Client: The target is an RNA polymerase sigma-70 region 4 domain-containing protein: MANQGASGVENADLPRTEWERLIDEWIFNERDRGILKRRLLDGITFERLAEEFDLSERHVKNIVYKGTDKIFKHI

The starting nanobody, numbered sequentially along its chain, is: QVQLQESGGGLVQAGGSLRLSCAASGRTDDIFAMAWFRQTPGKEREFVAAIIWRSGDTLYADSVKGRLTISRGNAKNTVSLQMNVLKPDDTAVYYCAAPAFGGGLKYRYWGQGTQVTVSS

This is the structural model for those sequences.
């Protein structure tokens, strides 16, 4: 069972629902929200996301890095 | 997997300077940010500074703002922590850390730590 602080000295130990709220609040493109949720929350690889969304890996990486930068700034 | 290795720790007099370095290897595609934490005996690790890899944006703890500077290092996949005007309170083991994707952004990768000792 998870408890607060179980991950040690992590600064961004938020529940999944809070991550989803932040993504929905700050990422406006629906496709980009989907990609971010899959990568950030489920850990799905860039290669698999590229296949799933019919995009290049480079494009998926750009979406993920830009999106996580934006989310990170609003924690 | 990502491996992190700190270097540059040591003994320095109060008011002095020190530069720490952290090198990342392995699955470096998974790195979007790198951070420094520190820990003194009997206390929990505390956040010091972070840098977002692509943008270069930085974050600092209030206790170190203006004295410590995080930046990308000279070598690929490295970051530096420039430490100026050091105080005895800065004495700690300094850890390099990186968040992993999956379950949110959790600092899952950690280095071994490097000791910084500031004498008066």
């Amino acid at each position: 069972m998870a408890n607060q602080g179980a991950s040690g000295v992590e600064n961004a130990d938020l529940p999944r629902t809070e991550w989803e709220r932040l993504i929905d609040e700050w990422i406006f493109n629906e496709r980009d929200r989907g990609i971010l949720k899959r990568r950030l929350l489920d850990g799905i690889t860039f290669e698999r996301l590229a296949e799933e969304f019919d995009l290049s890996e480079r494009h998926v990486k750009n979406i993920v890095y830009k999106g996580t930068d934006k989310i990170f700034k609003h924690i | 997997q990502v491996q992190l290795q700190e270097s540059g720790g040591g003994l320095v007099q109060a008011g002095g300077s020190l530069r720490l370095s952290c090198a990342a290897s392995g699955r470096t595609d998974d790195i979007f940010a790198m951070a420094w934490f520190r820990q003194t005996p009997g206390k929990e690790r505390e956040f010091v500074a972070a840098i977002i890899w692509r943008s270069g944006d930085t974050l600092y703890a209030d206790s170190v703002k203006g004295r410590l500077t995080i930046s990308r290092g000279n070598a690929k996949n490295t970051v530096s922590l420039q430490m100026n005007v050091l105080k005895p309170d800065d004495t700690a083991v300094y850890y390099c850390a990186a968040p992993a994707f999956g379950g949110g952004l959790k600092y899952r990768y950690w280095g071994q730590g490097t000791q910084v000792t500031v004498s008066s």

Consultant: All structures and effects discussed here come from comparing computer-predicted complexes, and none is measured.

Client: The first variant is D29A+F101L+L105I. What do the original residues touch?

Consultant: In CDR1, Asp29 forms a salt bridge with target Lys61. In CDR3, Phe101 lies against target Arg39, Leu40 and Val64, and Leu105 against target Trp19, Leu40 and Phe72. The variant is expected to reduce affinity. No reliable binding arrangement emerges, perhaps because a charge pair and snug hydrophobic contacts are disturbed together.

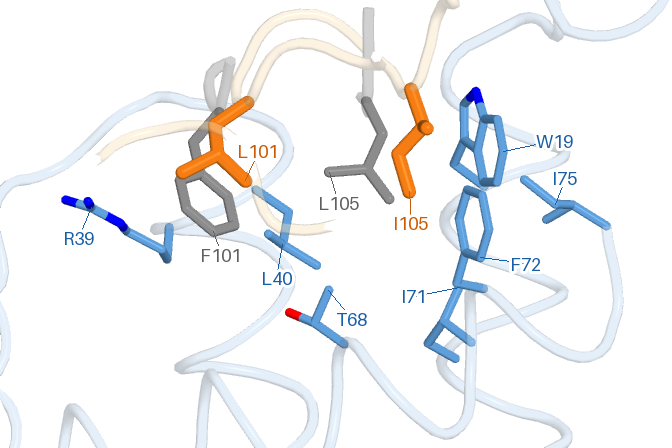
L105I and F101L near target Trp19, Arg39, Leu40 and Phe72, with old side chains gray, new ones orange and target residues blue. These views use one predicted model apiece and draw its polar contacts as dashes; the text follows the consensus of the predictions, so the two can differ.

Client: What about D29P+D30Y?

Consultant: These neighboring aspartates pair with target Lys61 and Arg39, respectively. Replacing them is expected to reduce affinity. The model cannot place the nanobody with confidence; neither new residue can form a salt bridge, and proline may also distort CDR1.

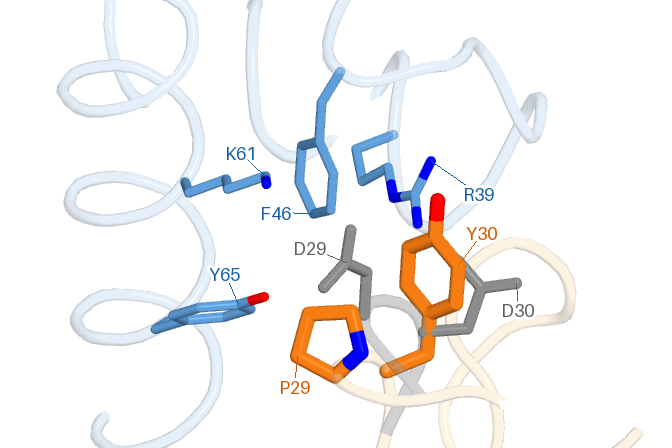
D29P and D30Y near target Arg39, Phe46, Lys61 and Tyr65.

Client: And F101V+L105G?

Consultant: Both original side chains press on target Leu40 and its surroundings. Reduced affinity is expected, with no dependable placement. Valine is much shorter than phenylalanine and glycine has no side chain, so this hydrophobic patch probably goes unfilled.

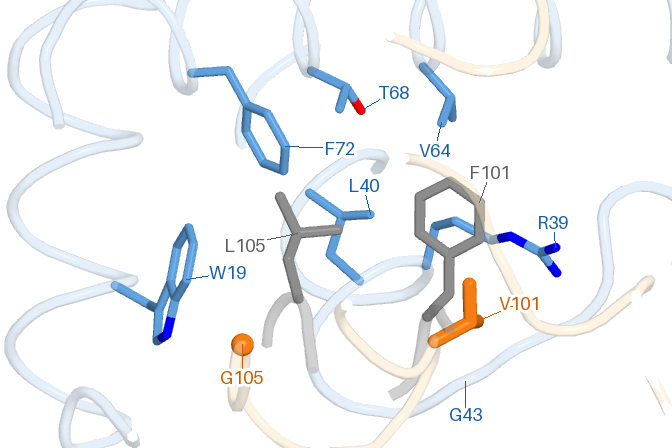
F101V and L105G near target Trp19, Leu40, Val64 and Phe72.

Client: How does F32W+G102V fare?

Consultant: Phe32 in CDR1 rests on target Tyr65, Thr68 and Phe72, while Gly102 in CDR3 makes a backbone hydrogen bond with target Leu40. The pair is expected to reduce affinity. The complex is too uncertain to read, though either larger side chain could crowd the interface.

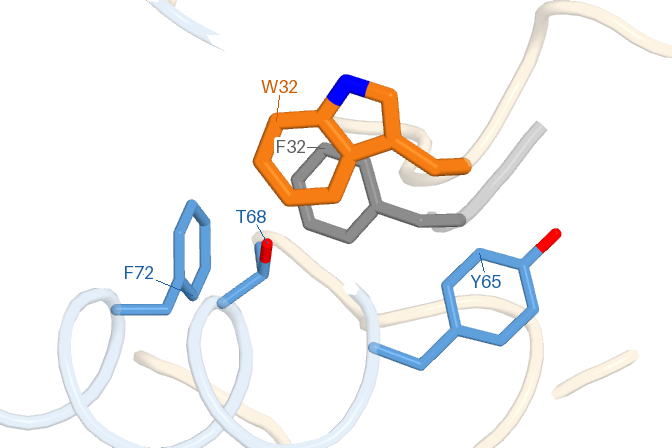
F32W beside target Tyr65, Thr68 and Phe72.

Client: What does F32P+L105T do?

Consultant: Phe32 and Leu105 both touch target Phe72. Here the expectation is reduced affinity. No convincing complex forms, plausibly because proline and threonine offer much less hydrophobic surface.

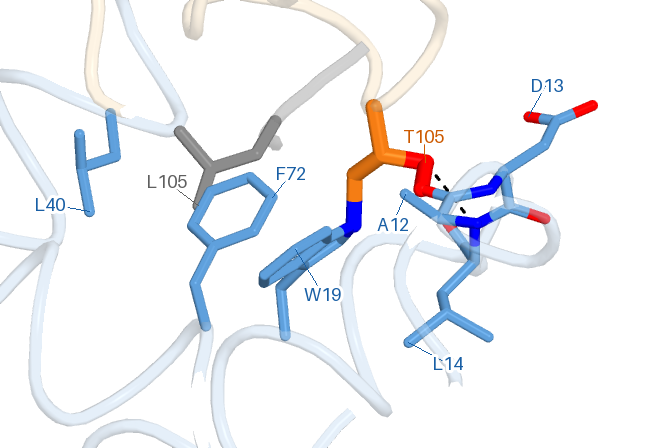
L105T near target Trp19, Leu40 and Phe72.

Client: Next is G102V+G104I.

Consultant: Both glycines hydrogen-bond through their backbones to target Leu40. This variant is expected to reduce affinity, so the starting design remains the running best. Its placement is unresolved; branched hydrophobic side chains at both positions may hinder the loop's close approach.

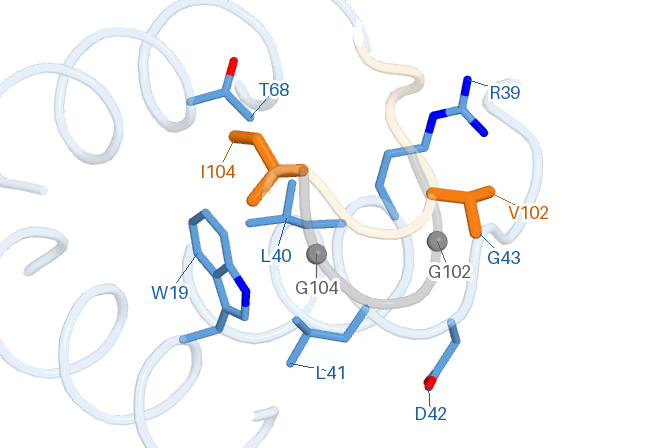
G102V and G104I, laid onto the earlier design's pose, near target Trp19, Leu40 and Leu41.

Client: What happens with F32Y+G102S?

Consultant: Phe32 sits on the target helix bearing Tyr65, Thr68 and Phe72, and Gly102 bonds to the backbone of target Leu40. The combination is expected to enhance affinity greatly and becomes the running best. The nanobody shifts, and Tyr32 keeps the ring contacts, reaches target Val9 and hydrogen-bonds to target Asp69. Ser102 only grazes the target, so the tyrosine hydroxyl is the likelier contributor, although this variant cannot separate them.

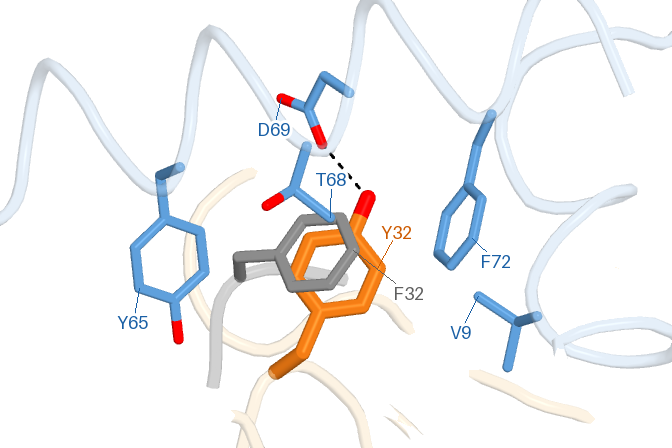
F32Y among target Val9, Tyr65, Thr68, Asp69 and Phe72.

Client: On that background, what about D29F+Y107H?

Consultant: Asp29 now touches target Phe46 and pairs with Lys61, though it also lies near the like-charged Glu47. Tyr107 in CDR3 rests on target Val9 and hydrogen-bonds to its backbone. A large reduction in affinity is expected. The nanobody docks differently and neither new residue keeps a steady contact, suggesting that one or both originals help fix its orientation.

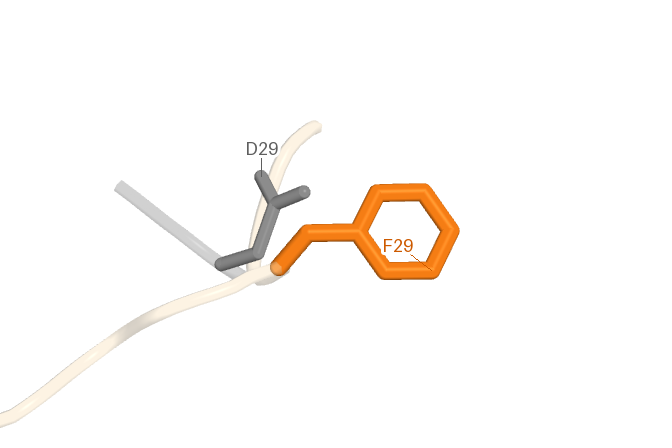
D29F, with the earlier binder laid onto the variant's pose.

Client: And P99L+F101Y+S102G?

Consultant: Pro99 in CDR3 just brushes target Val9, Phe101 contacts target Arg39, Leu40, Phe46, Val64 and Tyr65, and Ser102 makes little contact. Together the replacements are expected to enhance affinity, and all are carried forward. Leu99 settles against target Val9 and Ala12, Tyr101 adds a hydrogen bond to target Thr68, and the restored Gly102 regains its backbone bond with target Leu40. Any of these may help.

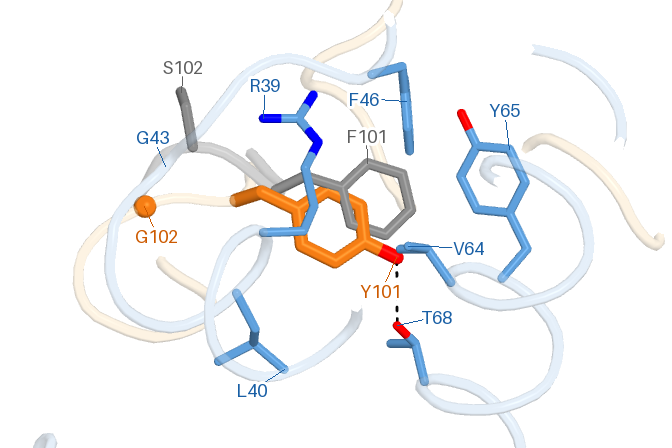
F101Y and S102G near target Arg39, Leu40, Val64 and Thr68.

Client: How about I52N+Y101F?

Consultant: Ile52 in CDR2 touches target Ala6, and Tyr101 bonds to target Thr68. This pair is expected to reduce affinity. Asn52 gains a hydrogen bond to target Asp69, but Phe101 loses both the bond and the packing with Thr68. That loss may outweigh the gain.

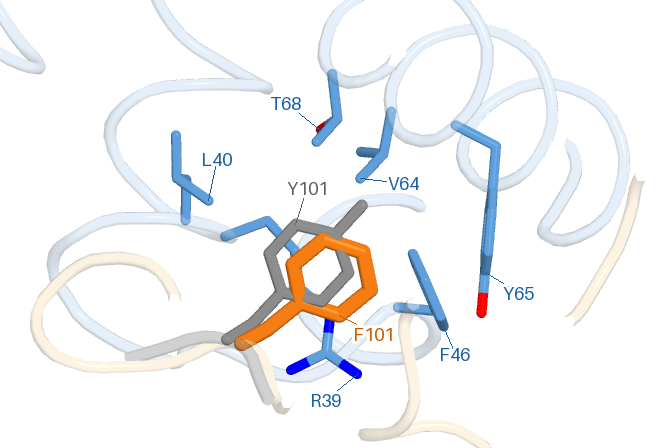
Y101F near target Leu40, Val64, Tyr65 and Thr68.

Client: What if the pair is Y32F+I52N?

Consultant: Tyr32 hydrogen-bonds to target Asp69, while Ile52 rests on target Ala6. Affinity is expected to fall sharply. Asn52 bonds to Asp69 and touches target Phe72, but Phe32 loses Asp69, the nanobody shifts, and Asp29 parts from target Lys61. Asparagine apparently cannot stand in for the tyrosine hydroxyl.

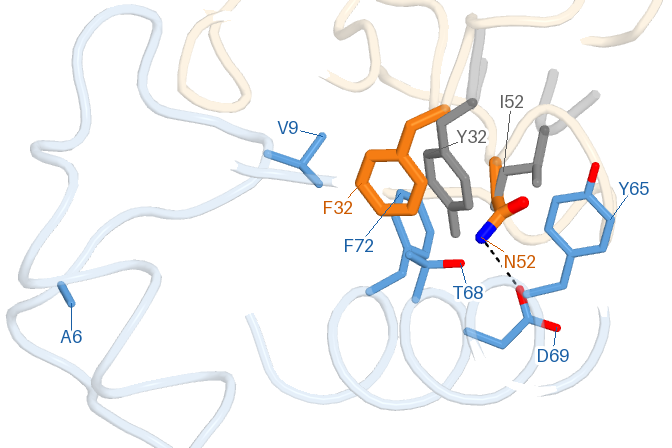
Y32F and I52N near target Ala6, Thr68, Asp69 and Phe72.

Client: What is the prediction for L99K+Y107V?

Consultant: Leu99 and Tyr107 both lie on Val9, in the target's N-terminal loop. The variant is expected to reduce affinity substantially. No trustworthy complex is found; lysine brings charge to a nonpolar contact, and valine lacks tyrosine's reach and hydroxyl, so either could be responsible.

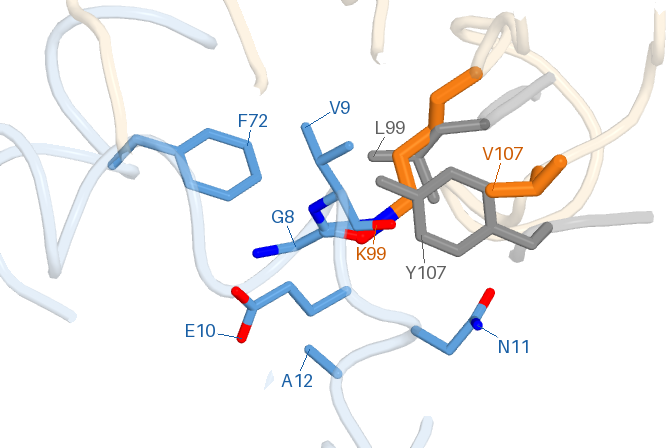
L99K and Y107V near target Val9, Glu10 and Ala12.

Client: And I52N+G104T?

Consultant: Ile52 contacts target Ala6, and Gly104 bonds to the backbone of target Leu40. Enhanced affinity is expected, making this the running best. Asn52 joins Tyr32 in bonding to target Asp69, while Thr104 leans on target Trp19 and hydrogen-bonds to the backbone of target Leu41. The nanobody's backbone bonding to Leu40 passes from its glycines to Leu105. The earlier setbacks with Asn52 may therefore reflect the accompanying loss of a tyrosine hydroxyl, though its own contribution remains unknown.

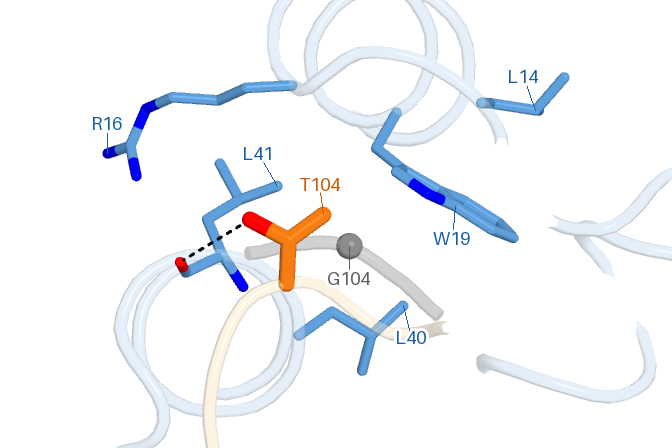
G104T near target Trp19, Leu40 and Leu41.

Client: From there, what does L99M+G103S do?

Consultant: Leu99 now contacts target Val9, Ala12 and Phe72, while Gly103 skims the target from Arg39 to Gly43. These replacements are expected to reduce affinity considerably. Met99 loses Phe72, Ser103 adds little, and the hydrogen bonds from Tyr101 to target Thr68 and from Thr104 to target Leu41 disappear. Either replacement may unsettle CDR3.

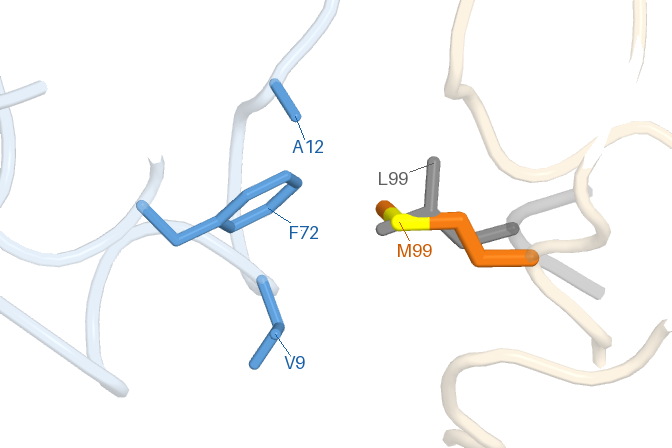
L99M beside target Val9, Ala12 and Phe72.

Client: What about L59F+G102Y?

Consultant: Leu59 in CDR2 rests on target Glu10, and Gly102 now lightly touches target Arg39 and Gly43. A steep reduction in affinity is expected. Phe59 moves to target Ala6 and Val9, and Tyr102 meets target Gly43, while Asp29 loses its packing on target Lys61 and its backbone bond to target Tyr65. The added bulk may displace CDR1, but the contacts do not show which ring is responsible.

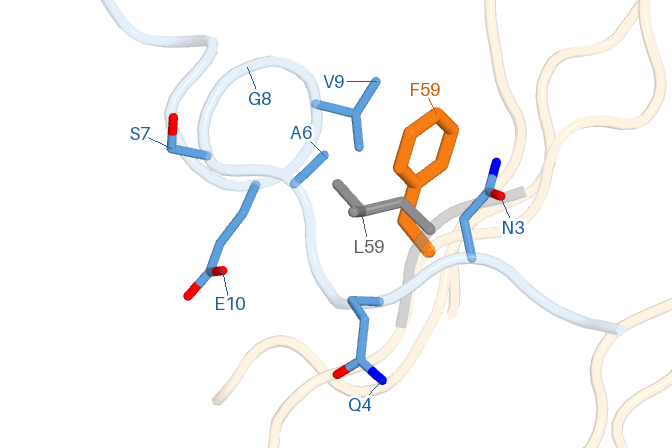
L59F near target Ala6, Val9 and Glu10.

Client: And Y32F+N52S+Y101L?

Consultant: Tyr32 and Asn52 hydrogen-bond to target Asp69, and Tyr101 to target Thr68. The variant is expected to reduce affinity markedly. The model finds no settled arrangement, plausibly because both tyrosine hydroxyls and the ring at 101 are gone, while serine may be too short to reach Asp69.

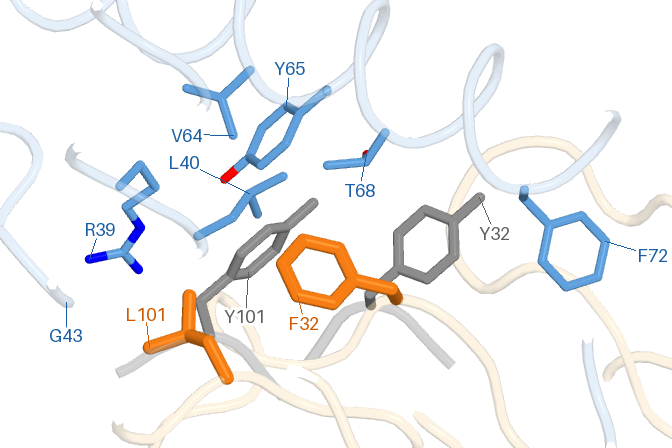
Y101L and Y32F near target Leu40, Tyr65, Thr68 and Phe72.

Client: Which design is best overall?

Consultant: The one carrying F32Y+I52N+P99L+F101Y+G104T. Its interface is confidently predicted, and it is expected to enhance affinity greatly over the start.

Its sequence is: QVQLQESGGGLVQAGGSLRLSCAASGRTDDIYAMAWFRQTPGKEREFVAAINWRSGDTLYADSVKGRLTISRGNAKNTVSLQMNVLKPDDTAVYYCAALAYGGTLKYRYWGQGTQVTVSS

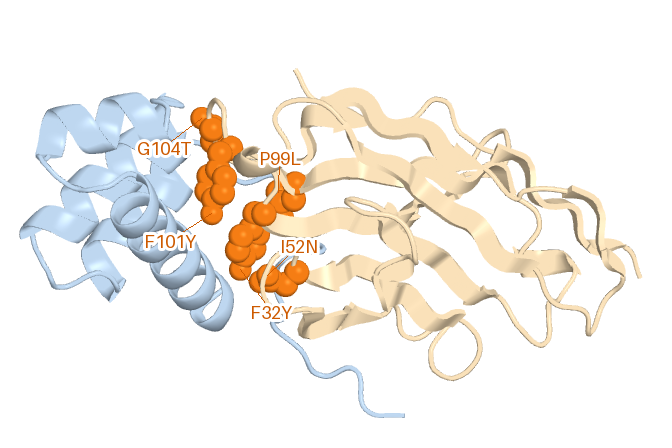
The final complex, with the target pale blue, the nanobody pale orange and the side chains that differ from the start as orange spheres.

Client: What does this target want from a binder?

Consultant: The predictions favor hydrophobic packing combined with well-placed hydrogen bonds. Tyrosines at nanobody positions 32 and 101 supply both, covering the target's helical surface while bonding to its Asp69 and Thr68, with Asn52 also reaching Asp69. Leu105 and Thr104 suit the patch around target Trp19, Leu40 and Leu41, and Leu99 and Tyr107 hold the target loop at Val9. Aspartates at nanobody positions 29 and 30 complement target Lys61 and Arg39.

The predictions disfavor removing those acidic groups or tyrosine hydroxyls, shrinking the side chains at 101 and 105, putting a charge at 99, or adding bulk at 102 and 103, where the best design keeps glycines. Because every variant combines replacements, these preferences for individual positions remain inferences.